An arginine stands out from a loop on the target, a DUF167 domain-containing protein from Chaetomiaceae. The starting design, a 65-residue minibinder with three helices, meets it with an aspartate and a phenylalanine.

Target: MASRAIWYELAAKQAARNTLFLRCDITTGAPTSRQGIIAITEPAIKISVAAPARERRANHAVVKVLAEALNLRESNVQIIRGIKSRVKTFTAQGWWIDEPGEDRCLRRVLEYLEEARLNGGRRR

Starting design: NIISGLRRAYEDKSDEELIEHLLEDAEHFAEEYEELKESGTEEEIAEIVDAARTDLALIAYLKSQ

The structures and binding outcomes here are all predictions, with no measured affinities behind them. Each mutant is made from the working design, the best so far, and replaces it only by scoring above it. Substitutions are always in the binder.

## Mutant 1: positions 6 and 11

L6->F + E11->D is predicted to bind better and becomes the working design. In helix 1, L6 reaches only target I38, whereas the larger ring also meets T27 and K46, plausibly filling the space more fully. Loop residue 11 keeps its salt bridge to target R34. Elsewhere, binder H21 moves its hydrogen bond from the target's T28 backbone to T27, binder D25 also bonds to T27, and binder I48 settles against target V87.

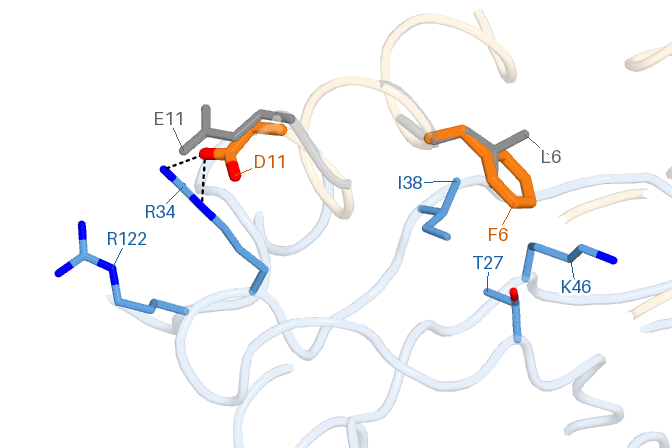
L6->F + E11->D near target T27, R34, I38 and K46, with old side chains gray, new ones orange and target residues blue. Here and below, any dashes link polar atoms that lie close in one sampled model; some don't hold up in repeat predictions, and the text doesn't count them.

## Mutant 2: positions 43 and 47

E43->P + E47->D scores far below the working design. Both helix 3 glutamates form salt bridges with target R23 and R81. D47 keeps these and adds target R4, but P43 only grazes R81. The lost charge is a likely cost, and proline may also disturb the helix.

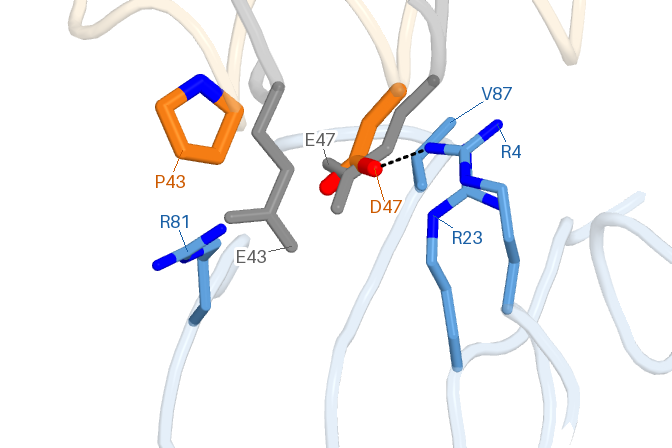
E43->P + E47->D with target R4, R23, R81 and V87.

## Mutant 3: positions 5 and 8

With G5->A + R8->E, predicted affinity is far lower. In helix 1, G5 just brushes target I38, and R8 hydrogen-bonds to the backbone of target R117 despite their like charges. Glutamate cannot donate that bond, and alanine may crowd I38. The mutant has no reliable placement, so both explanations are tentative.

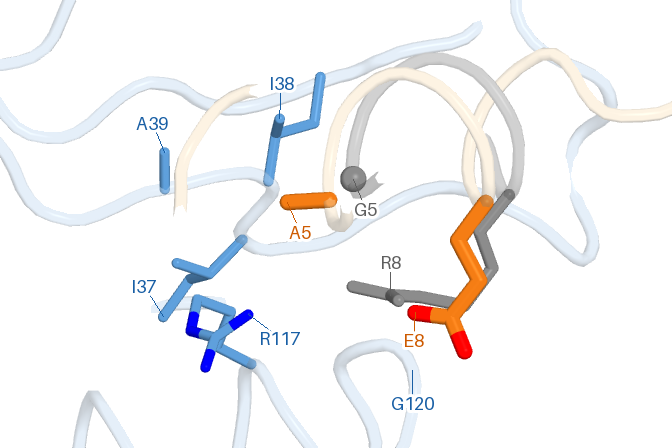
G5->A + R8->E laid onto the earlier pose, near target I38 and R117.

## Mutant 4: position 32

E32->R is predicted to weaken binding greatly. E32, in helix 2, rests against target S85 and hydrogen-bonds to it and to the R86 backbone. The mutant's docking is uncertain, but arginine probably fails as a hydrogen-bond acceptor while bringing positive charge toward R86.

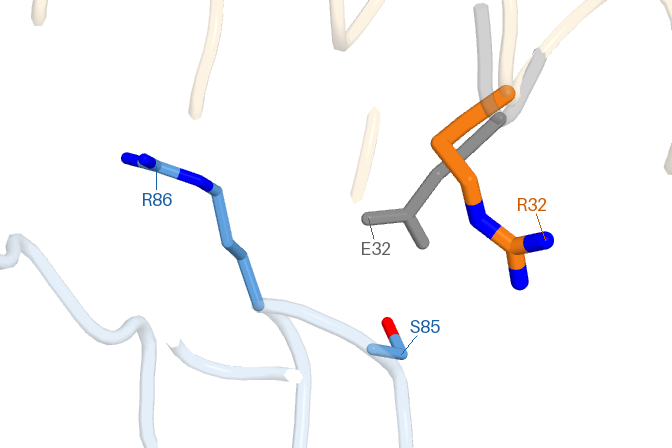
E32->R laid onto the earlier pose, beside target S85 and R86.

## Mutant 5: position 51

A51->Y is predicted to bind much worse. This helix 3 alanine lightly touches target D25 and V87. No dependable complex emerges with tyrosine, which suggests too little room for a ring.

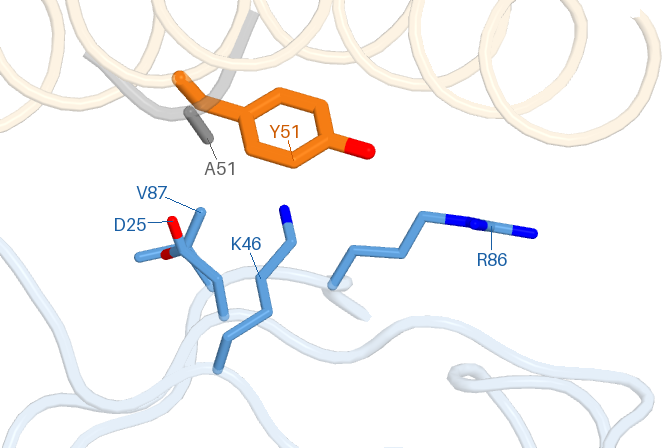
A51->Y laid onto the earlier pose, near target D25, K46, R86 and V87.

## Mutant 6: positions 43 and 55

Predicted affinity is much lower for E43->S + D55->S, and its pose is unresolved. In helix 3, E43 pairs with target R23 and R81, and D55 with target K46. Neutral serines cannot make those salt bridges, though the paired change hides which loss matters more.

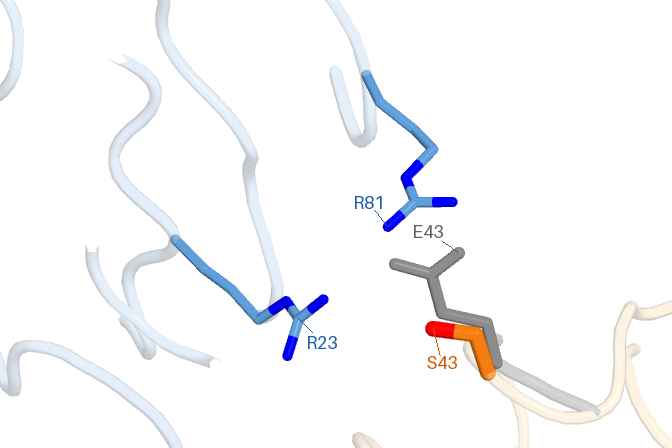
E43->S laid onto the earlier pose, with target R23 and R81.

## Mutant 7: position 29

F29->Y scores above the working design and is carried forward. In helix 2, F29 lies against target R86 and V87, while Y29 keeps only the R86 contact. The added hydroxyl may suit these polar surroundings, but the contacts do not explain the gain.

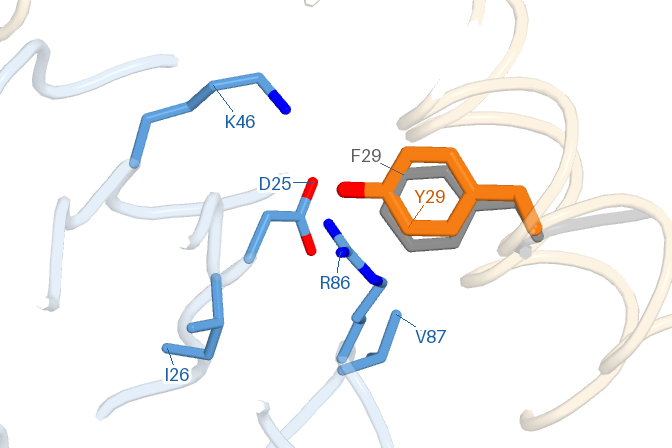
F29->Y among target D25, I26, K46, R86 and V87.

## Mutant 8: positions 2 and 58

I2->V + L58->A is predicted to strengthen binding, so both substitutions stay. In helix 1, V2 keeps the contact with target A39 but gives up T41. Position 58, in helix 3, has no consistent target contact before or after. Binder Y29 now hydrogen-bonds to target K46, and binder A51 sits against target D25. Smaller side chains may let the helices settle differently, though neither substitution can be credited alone.

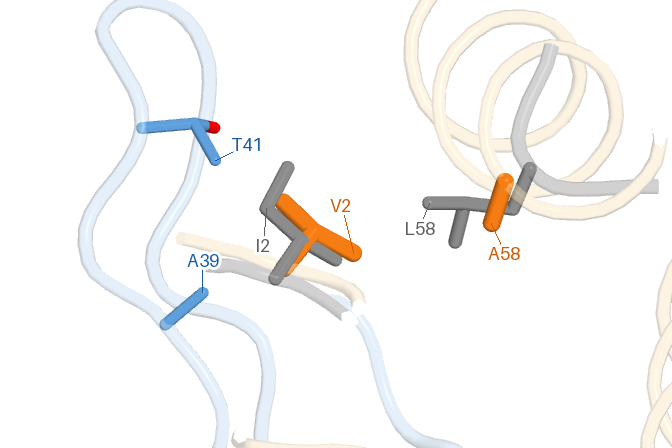
I2->V + L58->A, with target A39 and T41.

## Mutant 9: position 51

A51->Y, on the updated working design, scores far below it. Alanine contacts target D25, while tyrosine spreads over R23, D25, P43, A44 and V87. Binder Y10 gains target G29, and Y29 bonds to target D25. However, binder V2, E32 and I48 lose their packing against target A39, S85 and V87, respectively. The ring seems to shift the binder, so its extra contacts come at a price elsewhere.

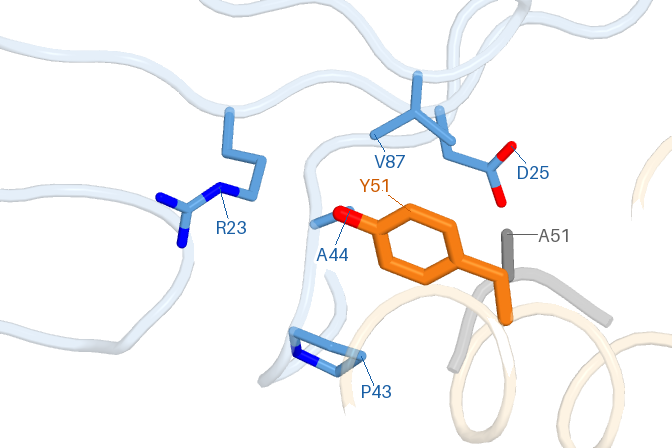
A51->Y with target R23, D25, P43, A44 and V87.

## Mutant 10: position 11

D11->E leaves predicted affinity about the same, and D11 stays. Either acid forms the salt bridge from this loop to target R34, so length seems unimportant. That points to L6->F as the likelier source of the gain in mutant 1.

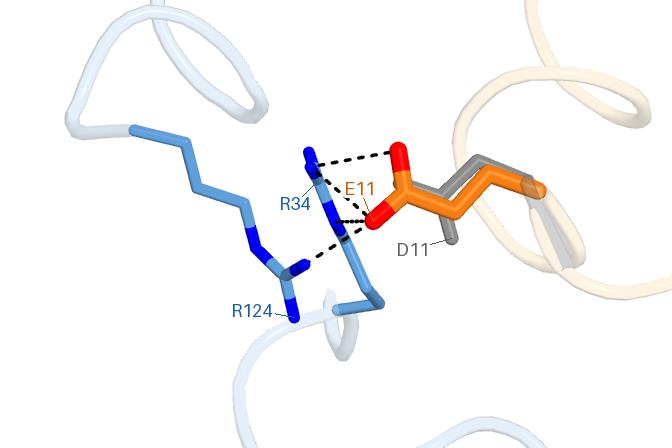
D11->E with target R34 and R124.

## Mutant 11: positions 5 and 8

G5->F + R8->E is predicted to bind far worse. A bulky ring replaces the glycine beside target I38, and the R8 side chain that bonds to the target's R117 backbone is gone. With no trustworthy pose, crowding and the lost bond both remain plausible.

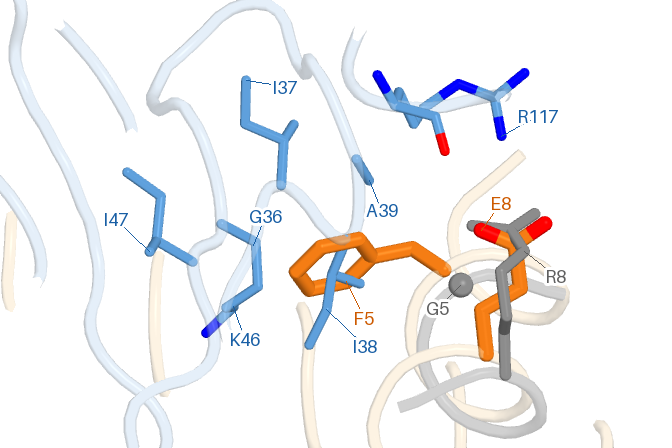
G5->F + R8->E laid onto the earlier pose, near target I38, A39, K46 and R117.

## Mutant 12: positions 9 and 48

For A9->S + I48->L, predicted affinity is sharply lower. A9 in helix 1 touches target I38, and I48 in helix 3 touches target V87. Serine brings polarity to one nonpolar contact and leucine reshapes the other. Either could explain why the mutant cannot be placed with confidence.

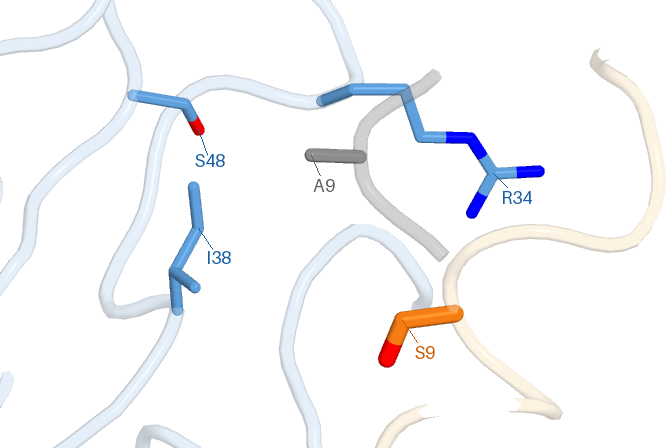
A9->S laid onto the earlier pose, near target R34, I38 and S48.

## Mutant 13: positions 8 and 29

R8->A + Y29->F scores well below the working design, by a large margin and without a reliable pose. It removes the groups that hydrogen-bond to the target's R117 backbone and K46. Earlier designs dock with F29, which casts suspicion on R8->A without isolating it.

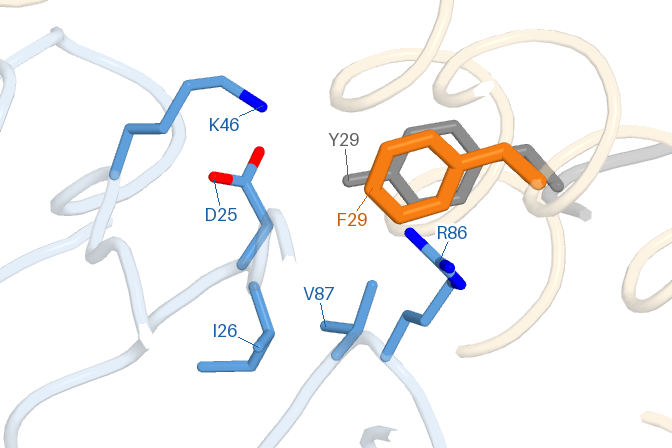
Y29->F with target D25, I26, K46, R86 and V87.

## Mutant 14: position 6

F6->M is predicted to weaken binding substantially. Methionine retains target I38 but loses T27 and K46, much like the original leucine. Binder V2 picks up K46, but Y29 loses its bond to that lysine and A51 leaves target D25. The ring may help organize neighboring contacts.

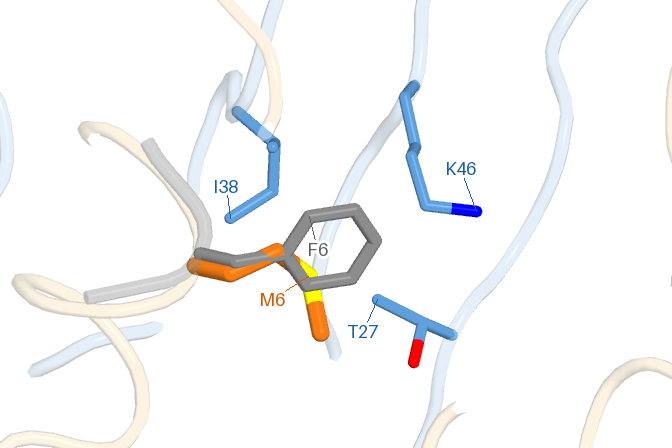
F6->M with target T27, I38 and K46.

## Mutant 15: positions 4 and 32

S4->A + E32->K is predicted to bind much worse. S4, in helix 1, only skims target R117, whereas E32 hydrogen-bonds to target S85 and the R86 backbone. The docking is uncertain, but given mutant 4, the charge reversal is the likelier cause.

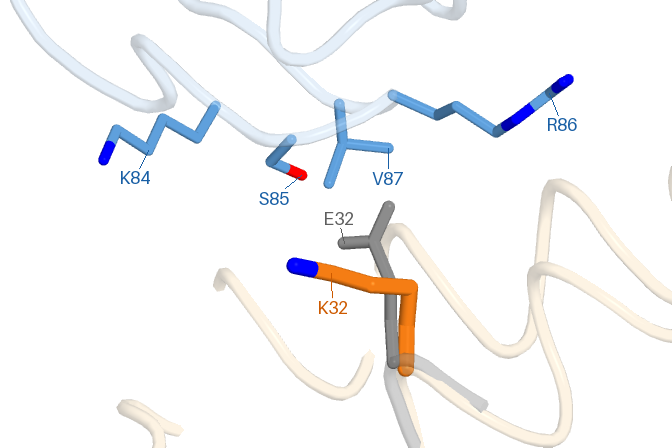
E32->K laid onto the earlier pose, beside target K84, S85, R86 and V87.

## Mutant 16: position 10

Y10->L gives a far lower predicted affinity. This loop tyrosine covers target T27, T28 and A30 and hydrogen-bonds to T27 and the T28 backbone. Leucine has neither the flat ring nor the hydroxyl, which probably explains why no convincing pose is found.

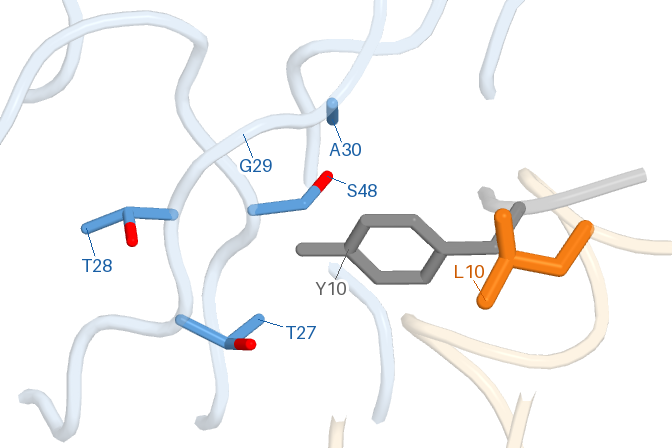
Y10->L laid onto the earlier pose, near target T27, T28, G29 and A30.

## Mutant 17: position 6

F6->I scores far below the working design, and its placement is doubtful. Short, branched isoleucine presumably cannot span target T27, I38 and K46 as phenylalanine does. Together with leucine and methionine, it suggests that hydrophobicity alone is insufficient here.

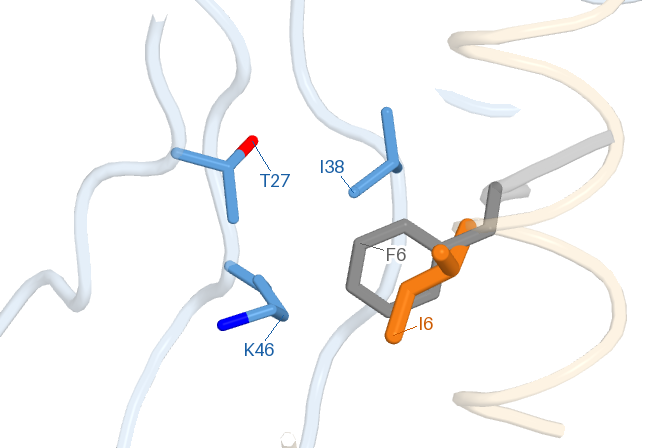
F6->I with target T27, I38 and K46.

## Mutant 18: position 32

E32->R, on the current working design, is again predicted to bind far worse. The glutamate's bonds to target S85 and the R86 backbone are still there to lose, and the mutant has no dependable pose. The intervening improvements do not appear to make positive charge tolerable.

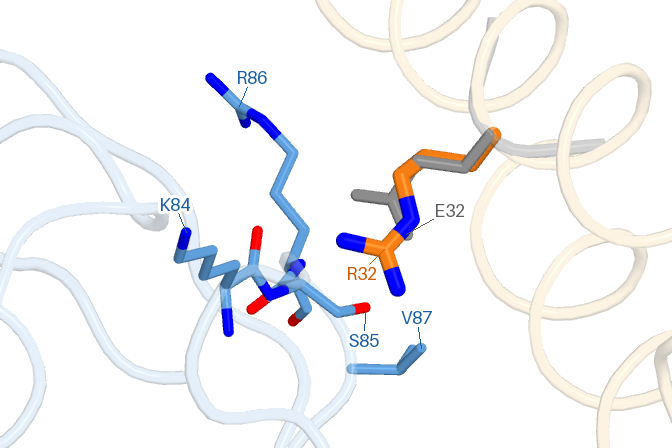
E32->R laid onto the earlier pose, beside target K84, S85, R86 and V87.

## Mutant 19: positions 8 and 21

R8->E + H21->F is predicted to weaken binding greatly, leaving the pose uncertain. R8 bonds to the target's R117 backbone and H21, in helix 2, to target T27. Neither replacement can reproduce its predecessor's bond. Every mutant lacking R8 fares badly, though each also carries another substitution.

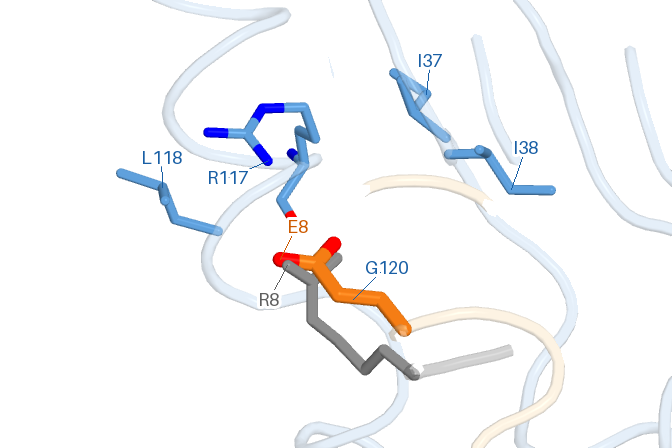
R8->E laid onto the earlier pose, near target I38, R117, L118 and G120.

## What the predictions favor

The best design is mutant 8, carrying I2->V + L6->F + E11->D + F29->Y + L58->A. It is predicted to bind far better than the start, with a confidently modelled interface.

Final design: NVISGFRRAYDDKSDEELIEHLLEDAEHYAEEYEELKESGTEEEIAEIVDAARTDLAAIAYLKSQ

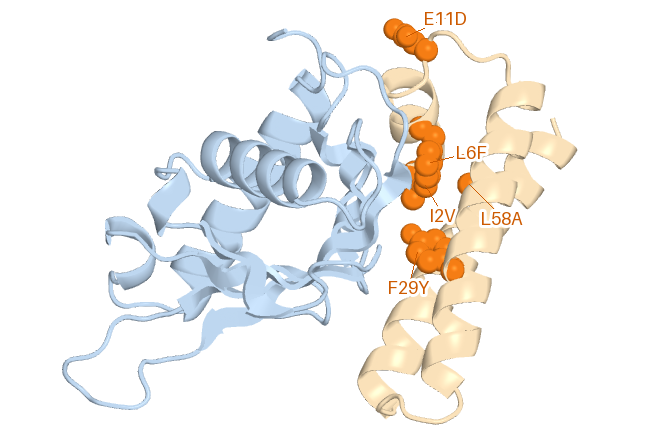
The final complex, with the target pale blue, the binder pale orange and side chains that differ from the start as orange spheres.

The predictions favor aromatic side chains at three binder positions: F6 across target T27, I38 and K46, Y10 along T27, T28 and A30, and Y29 against R86 with a hydrogen bond to K46. Acids suit the positive and polar surface around them. Binder E32 meets target S85 and the R86 backbone, and either acid at 11 pairs with R34. Binder D25, E47, D50 and D55 pair with target R86, R23 and R81, R4, and K46, respectively, although none is tested alone.

On evidence from paired substitutions, it also looks prudent to keep the binder's R8 and H21 for hydrogen bonding, E43 for charge, G5 for its small size, and A9 and I48 for nonpolar contact. The clearest things to avoid are aliphatic replacements for F6 or Y10, positive charge at 32, and a bulky ring in place of A51.